# A minibinder against an actinomycete polyketide cyclase family protein

A methionine, set just after a proline in one of the target's loops, was the landmark of this site, and the starting binder gathered aromatic side chains around it. The target was a polyketide cyclase/dehydrase/lipid transport protein from Actinomycetes, and the binder a helical minibinder of 90 residues.

Target sequence: MTRDSRHISVTIERPAADVYTYAADPSNLPQWAAGLANSAVEFDDGEWVAESPMGRVRVSFARRNDFGVLDHTVTLPSGESVFNPLRVISYGDSCEVVFTVRRRPSMTEAEFDSDADAVSRDLASLKRRCEAH

Starting binder: SADLFGPLTAERVARMTVEDLQEIAERFLSFNLKHTTDPENLARLRRLRREFDAQPPTRESVKAILRALADFYRENGYMIFFRYLKRLVN

The two are predicted to dock like this:
């Protein structure tokens, strides 16, 4: 019961390849992902890293691919990590971007709703960034 | 460091000293004051900084600051830090 998922999506009026290329660059995450806002994501000693109040946060993306897979893991210094399924799905000359939010067993419904809302805002920002050129 | 920000269990949280909680609060406040540009959020963080600095620390007073920081993160969509702080103060 408490293991629900929400698939939150946005339509972006740009080709899937363009959206994928922008979003696949971890240095662009601070431009649209609120969780990394005000932090630079930089490549340091073989890994993508953002500074945080807890220290170094690692960001790991799925390997570059032709299937629209942008799944990524964010790992805190504590070792706690979050896996974020993210897909770019071609739809003619546009695309649909889908982010899957999973409810953790310890989350209340209100907390899960807050996660989903944050993702919805992030996808809206991604859309604005990609469509603005 | 690994000592301060290692994995959280209920047992570890129970063992944290006031000094540990103070250092966590200090790191979160300092980081957000340095990196926040939104005026409303910045004013809120400055109020928290003044409150944090104004009183001798007790476990309860430091936890109140940490709860306010957790609320700040939840309201701004920084859910991973919200969840960390929530476990710390429960």
């Amino acid at each position: 019961m408490t293991r629900d998922s929400r698939h939150i999506s946005v339509t972006i009026e740009r080709p899937a390849a363009d959206v994928y290329t922008y979003a696949a660059d971890p240095s662009n995450l601070p431009q649209w992902a609120a969780g990394l806002a005000n932090s630079a994501v930089e490549f340091d000693d073989g890994e993508w890293v953002a500074e945080s109040p807890m220290g170094r946060v690692r960001v790991s993306f799925a390997r570059r691919n032709d299937f629209g897979v942008l799944d990524h893991t964010v790992t805190l210094p504590s070792g706690e990590s979050v896996f974020n399924p993210l897909r770019v799905i071609s739809y003619g000359d546009s695309c649909e971007v889908v982010f899957t939010v999973r409810r953790r067993p310890s989350m209340t419904e209100a907390e899960f709703d807050s996660d989903a809302d944050a993702v919805s805002r992030d996808l809206a920002s991604l859309k604005r960034r990609c469509e603005a050129h | 460091s690994a000592d301060l920000f290692g994995p959280l269990t209920a047992e570890r949280v129970a063992r944290m000293t006031v000094e540990d909680l103070q250092e966590i609060a200090e790191r979160f406040l300092s980081f957000n004051l340095k990196h926040t540009t939104d005026p409303e959020n910045l004013a809120r963080l400055r109020r928290l900084r003044r409150e944090f600095d104004a009183q001798p620390p007790t476990r309860e007073s430091v936890k109140a600051i940490l709860r306010a920081l957790a609320d700040f993160y939840r309201e701004n969509g920084y859910m991973i830090f919200f969840r960390y702080l929530k476990r710390l103060v429960n």

All structures and binding outcomes here were computed, and none was checked by experiment. Each mutant was made from, and compared with, the best design so far, which I call the template.

## The Leu76 patch and the Pro53–Met54 loop

The model said I80A weakened the interface. In the binder's helix 5, Ile80 had rested against Leu76 and Val82 on the target's strands. Alanine kept only Leu76, so it was probably too short to span this hydrophobic patch.

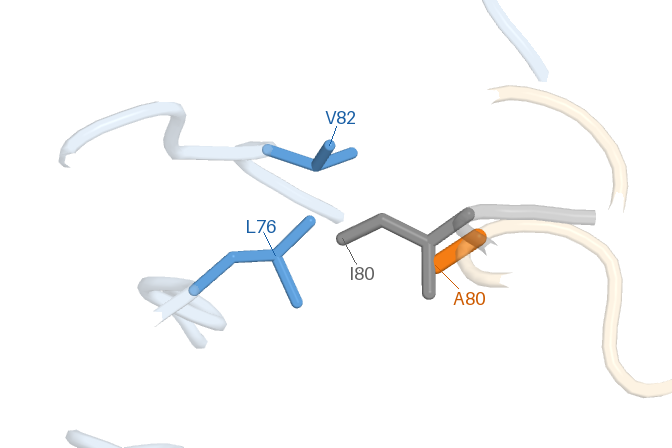
I80A beside target Leu76 and Val82, with the old side chain gray, the new one orange and target residues blue. Each close-up shows one of several predicted models, with close polar atoms joined by dashes; some don't hold up in repeat predictions, and the text doesn't count them.

Introducing F31M brought a steep decline in predicted binding. Phe31, in the binder's helix 2, had lain along target Glu51, Ser52 and Pro53, and the mutant could not be reliably placed on the target. Methionine is hydrophobic too, which suggested that the flat, rigid ring mattered.

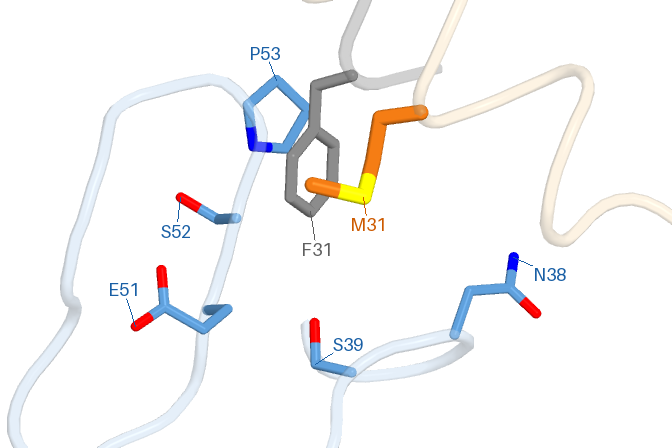
F31M with target Asn38, Ser39, Glu51, Ser52 and Pro53.

For F31V, binding was expected to be far weaker than the template's. Again no dependable complex emerged. Neither a flexible chain nor a short branched one replaced the phenylalanine, consistent with the way aromatic faces stack favorably against proline.

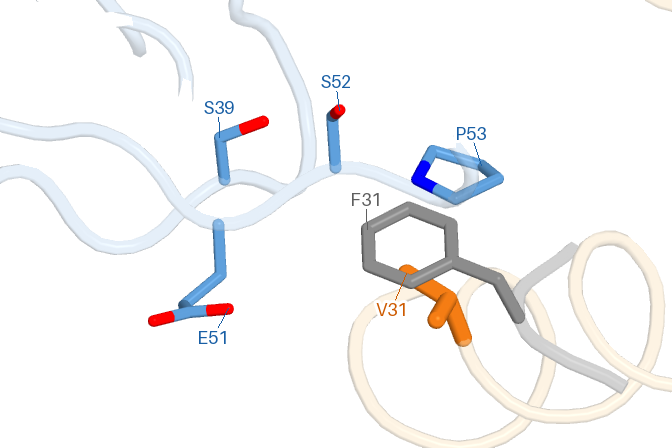
F31V with target Ser39, Glu51, Ser52 and Pro53.

In the model, R27Y greatly weakened the interface. The binder's Arg27, also in helix 2, had only grazed target Pro53, yet the tyrosine mutant had no convincing bound arrangement. So marginal a contact did not explain the loss.

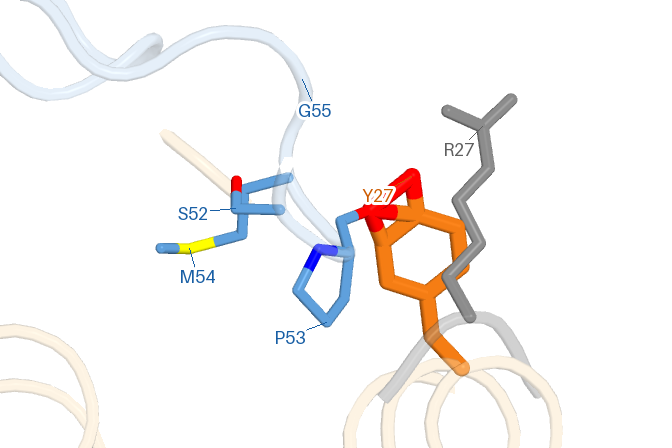
R27Y beside the target loop from Ser52 to Gly55.

With F28G came a sharp fall in predicted binding. The neighboring Phe28 of the binder had covered target Pro53 and Met54, and without it the binder's placement became uncertain. Glycine removed that nonpolar surface and may also have loosened helix 2.

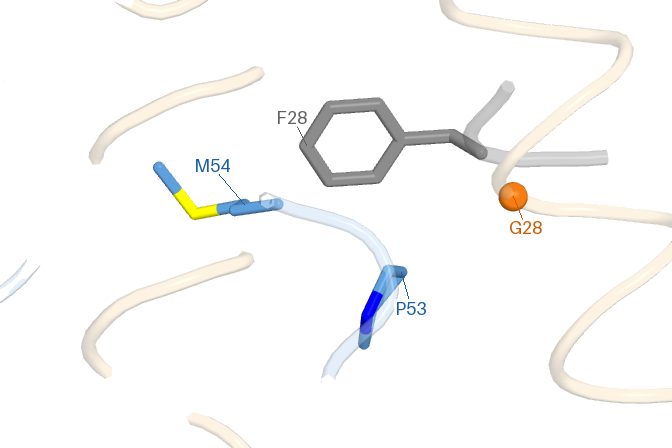
F28G with target Pro53 and Met54.

## The face from Glu111 to Arg121

The F82E mutant was expected to bind more weakly than the template. Phe82 in the binder's helix 5 had leaned on target Glu111, whereas glutamate found no lasting partner. The salt bridge from binder Lys86 to Glu111 also went, as did the contact of binder Arg83 with target Met107. Repulsion between the carboxylates was a plausible cause.

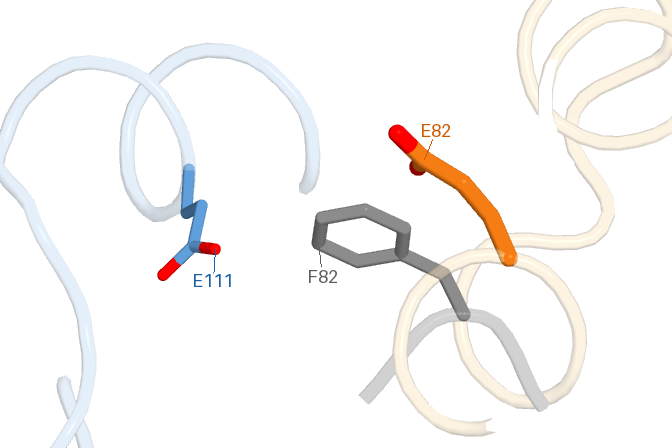
F82E beside target Glu111.

The model said M79F left the interface about as strong as before. Met79 in the binder's helix 5 had touched target Ser114 and Asp115; phenylalanine touched Met107 and Asp115. Binder Arg83 moved its salt bridge from target Asp115 to Glu80, and the backbone of binder Glu75 gained a hydrogen bond to target Arg121. Gains and losses apparently balanced, and the edit was not kept.

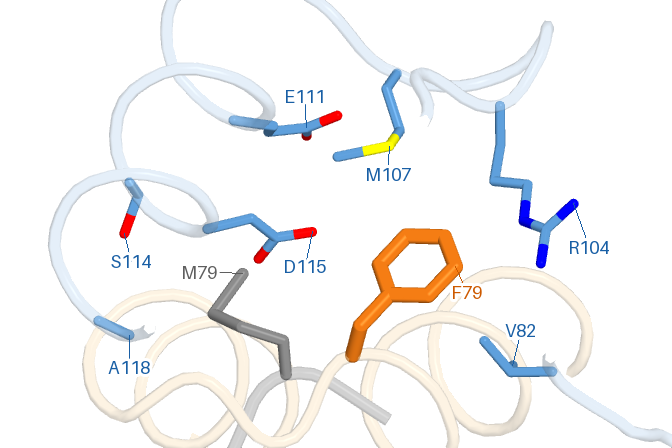
M79F among target residues including Met107, Ser114, Asp115 and Ala118.

Introducing G77D lowered predicted binding. Gly77, in the binder loop before helix 5, had only brushed target Ala118 and Arg121. Aspartate settled against Ala118 and formed a salt bridge with Arg121, but target Glu111 lost its packing with binder Phe82 and its salt bridge with Lys86. Perhaps the loop needed glycine's backbone freedom to seat the helix.

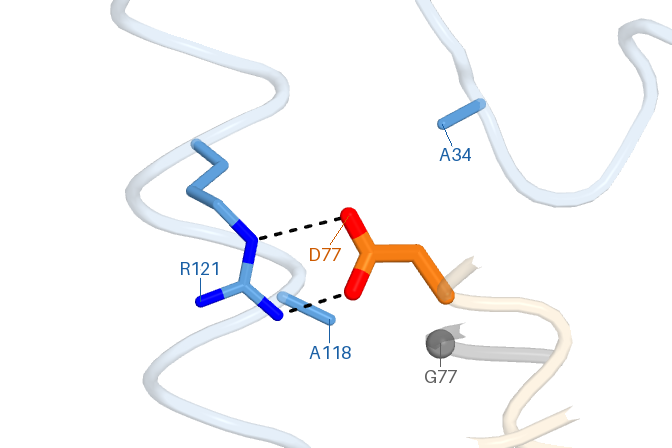
G77D with target Ala34, Ala118 and Arg121.

## Along the binder's helix 5 and its leading loop

For Y84W, binding was expected to be stronger than the template's. Tyr84 in the binder's helix 5 had met target Met54, and tryptophan kept that contact while reaching Leu76. The larger indole probably buried more nonpolar surface. This mutant became the template.

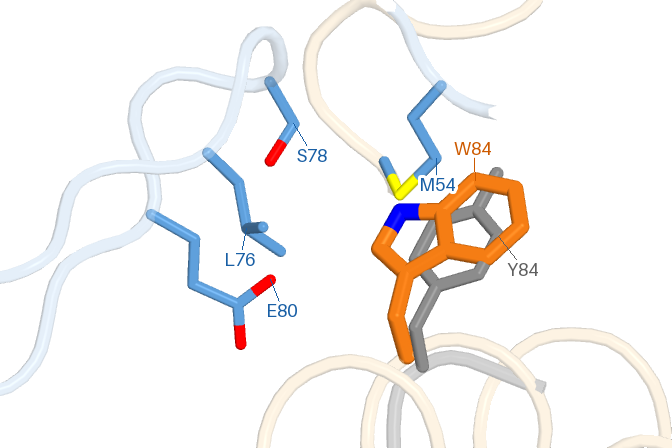
Y84W with target Met54, Leu76, Ser78 and Glu80.

By the model's account, F82Y left the interface intact. The new ring only skimmed target Glu111, where phenylalanine had sat more closely, and binder Tyr78 picked up target Asn38. Position 82 seemed to accept another aromatic more readily than an acid, but the template kept phenylalanine.

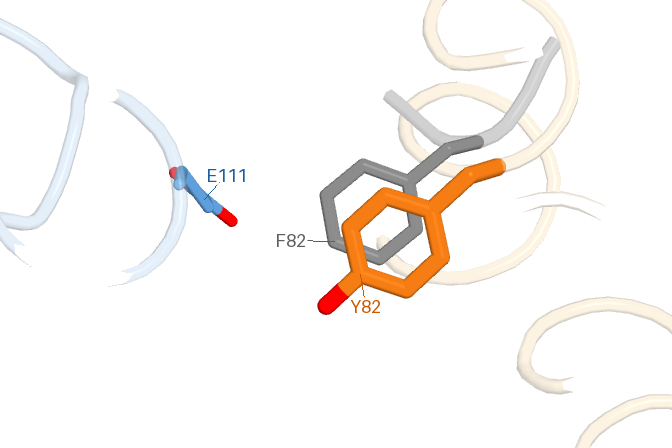
F82Y beside target Glu111.

Introducing Y78N improved predicted binding. In the template, the binder's loop residue Tyr78 had rested on target Gly35 and Ala37. Asparagine stayed against Gly35 and hydrogen-bonded to its backbone, while binder Phe81 gained contact with target Pro53. Glycine leaves its main chain accessible, which likely suited an amide. The edit joined Y84W in the template.

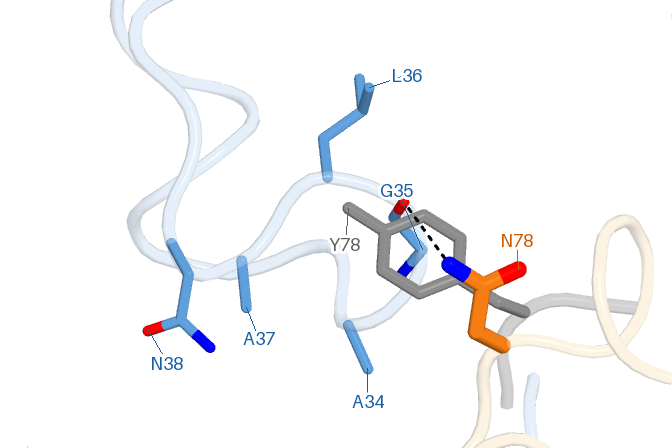
Y78N beside the target stretch from Ala34 to Asn38.

## Met54, Asp115 and the neighboring loops

For F28P, we would expect binding far weaker than the template's. The ring that had covered target Pro53 and Met54 was gone, and no trustworthy complex was obtained. Like glycine, proline both removes the aromatic surface and disfavors a helix, so the two effects could not be separated.

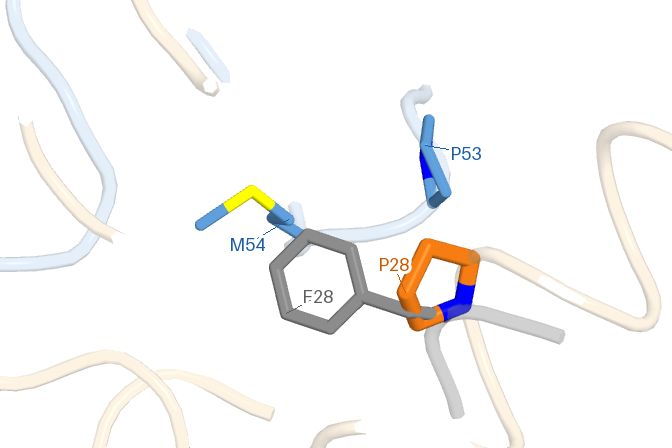
F28P with target Pro53 and Met54.

The model said M79N weakened the interface. Binder Met79 had by now lain across target Ser114, Asp115 and Ala118. Asparagine hydrogen-bonded to Ser114 and Asp115 but gave up Ala118. Since phenylalanine had been tolerated, nonpolar bulk seemed worth more here than polar bonds that must compete with water.

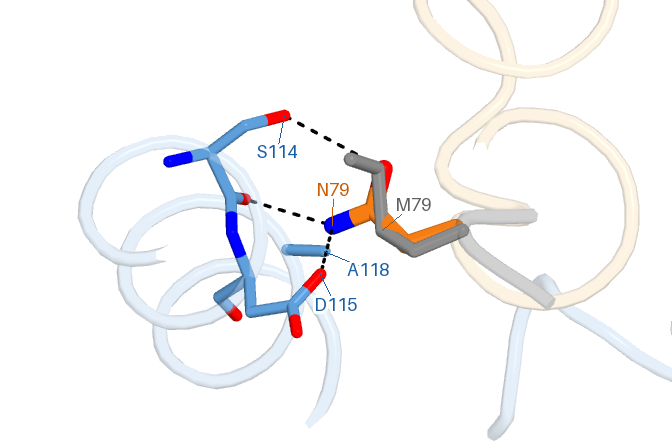
M79N with target Ser114, Asp115 and Ala118.

The reversion W84Y brought a decline in predicted binding. In this template both rings contacted only target Met54, so the contacts did not explain the difference. The preference for tryptophan held, though reaching Leu76 may not have been the whole reason.

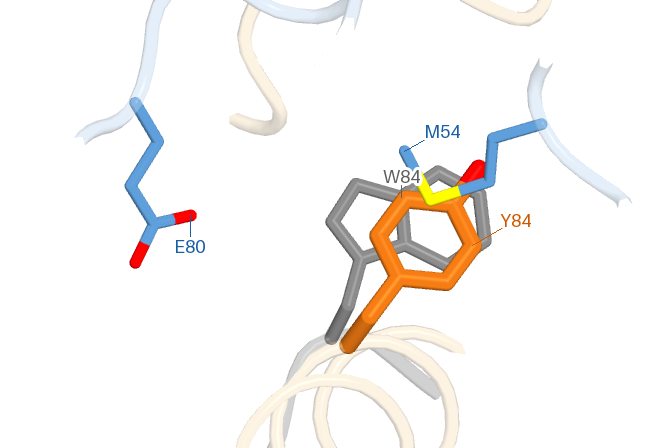
W84Y with target Met54 and Glu80.

For N78Q, expected binding was on par with the template's. Glutamine preserved both the contact with target Gly35 and the hydrogen bond to its backbone, suggesting that the amide mattered more than its reach. Elsewhere, binder Arg74 and Trp84 gained target Ser114 and Leu76, respectively, while binder Phe81 lost Pro53. Asparagine stayed in the template.

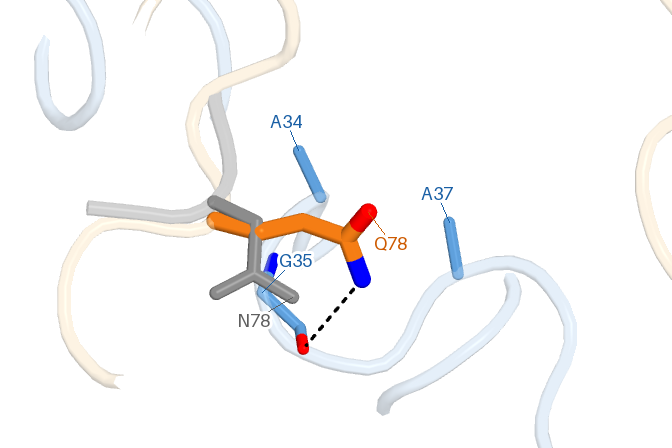
N78Q with target Ala34, Gly35 and Ala37.

In the model, R27M weakened the interface. Methionine, like arginine, made only glancing contact with target Pro53. With tyrosine also disfavored, the binder's Arg27 may have contributed through its charge or by supporting its own fold, but the contacts could not say.

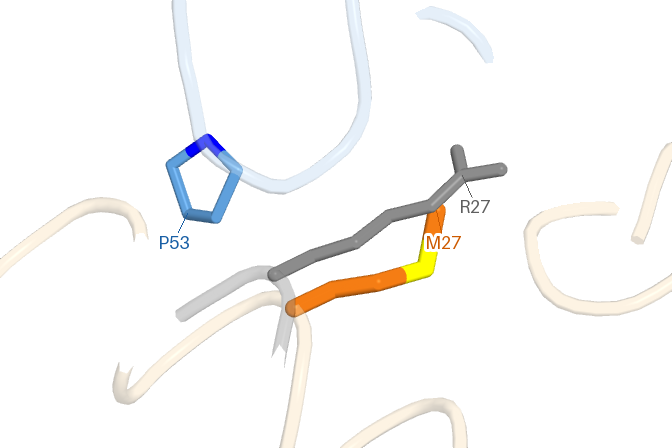
R27M beside target Pro53.

## The interface as a whole

The best design carried Y78N/Y84W. Its modelled interface was confident, and it was predicted to bind far better than the start.

Final binder: SADLFGPLTAERVARMTVEDLQEIAERFLSFNLKHTTDPENLARLRRLRREFDAQPPTRESVKAILRALADFYRENGNMIFFRWLKRLVN

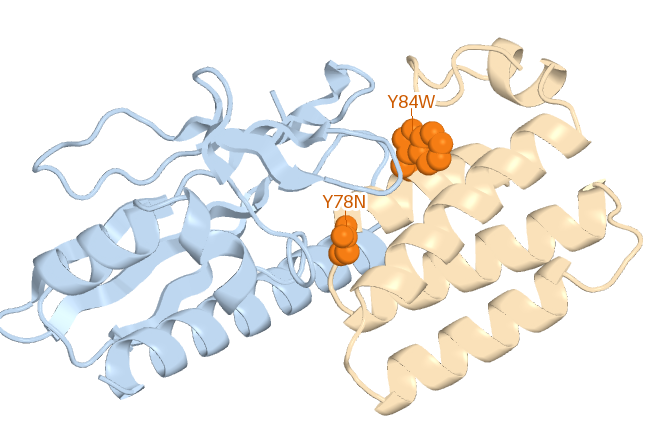
The final complex, with the target pale blue, the binder pale orange and the Y78N/Y84W side chains as orange spheres.

The predictions favored an aromatic cluster around the target's Pro53–Met54 loop, built from binder Phe28, Phe31 and Trp84 along with the untested Phe5 and Phe81. Beside it they favored a hydrophobic residue at binder position 80 large enough to span target Leu76 and Val82, methionine or phenylalanine at 79, and an aromatic at 82. At binder position 78 they preferred an amide able to bond to the backbone of target Gly35.

They disfavored removing the rings at binder positions 28 and 31, replacing Arg27 with tyrosine or methionine, and placing acids at 77 or 82. Nor was a new polar contact enough in itself: binder Asp77 and Asn79 both bonded to the target, yet each came with lost contacts and weaker predicted binding.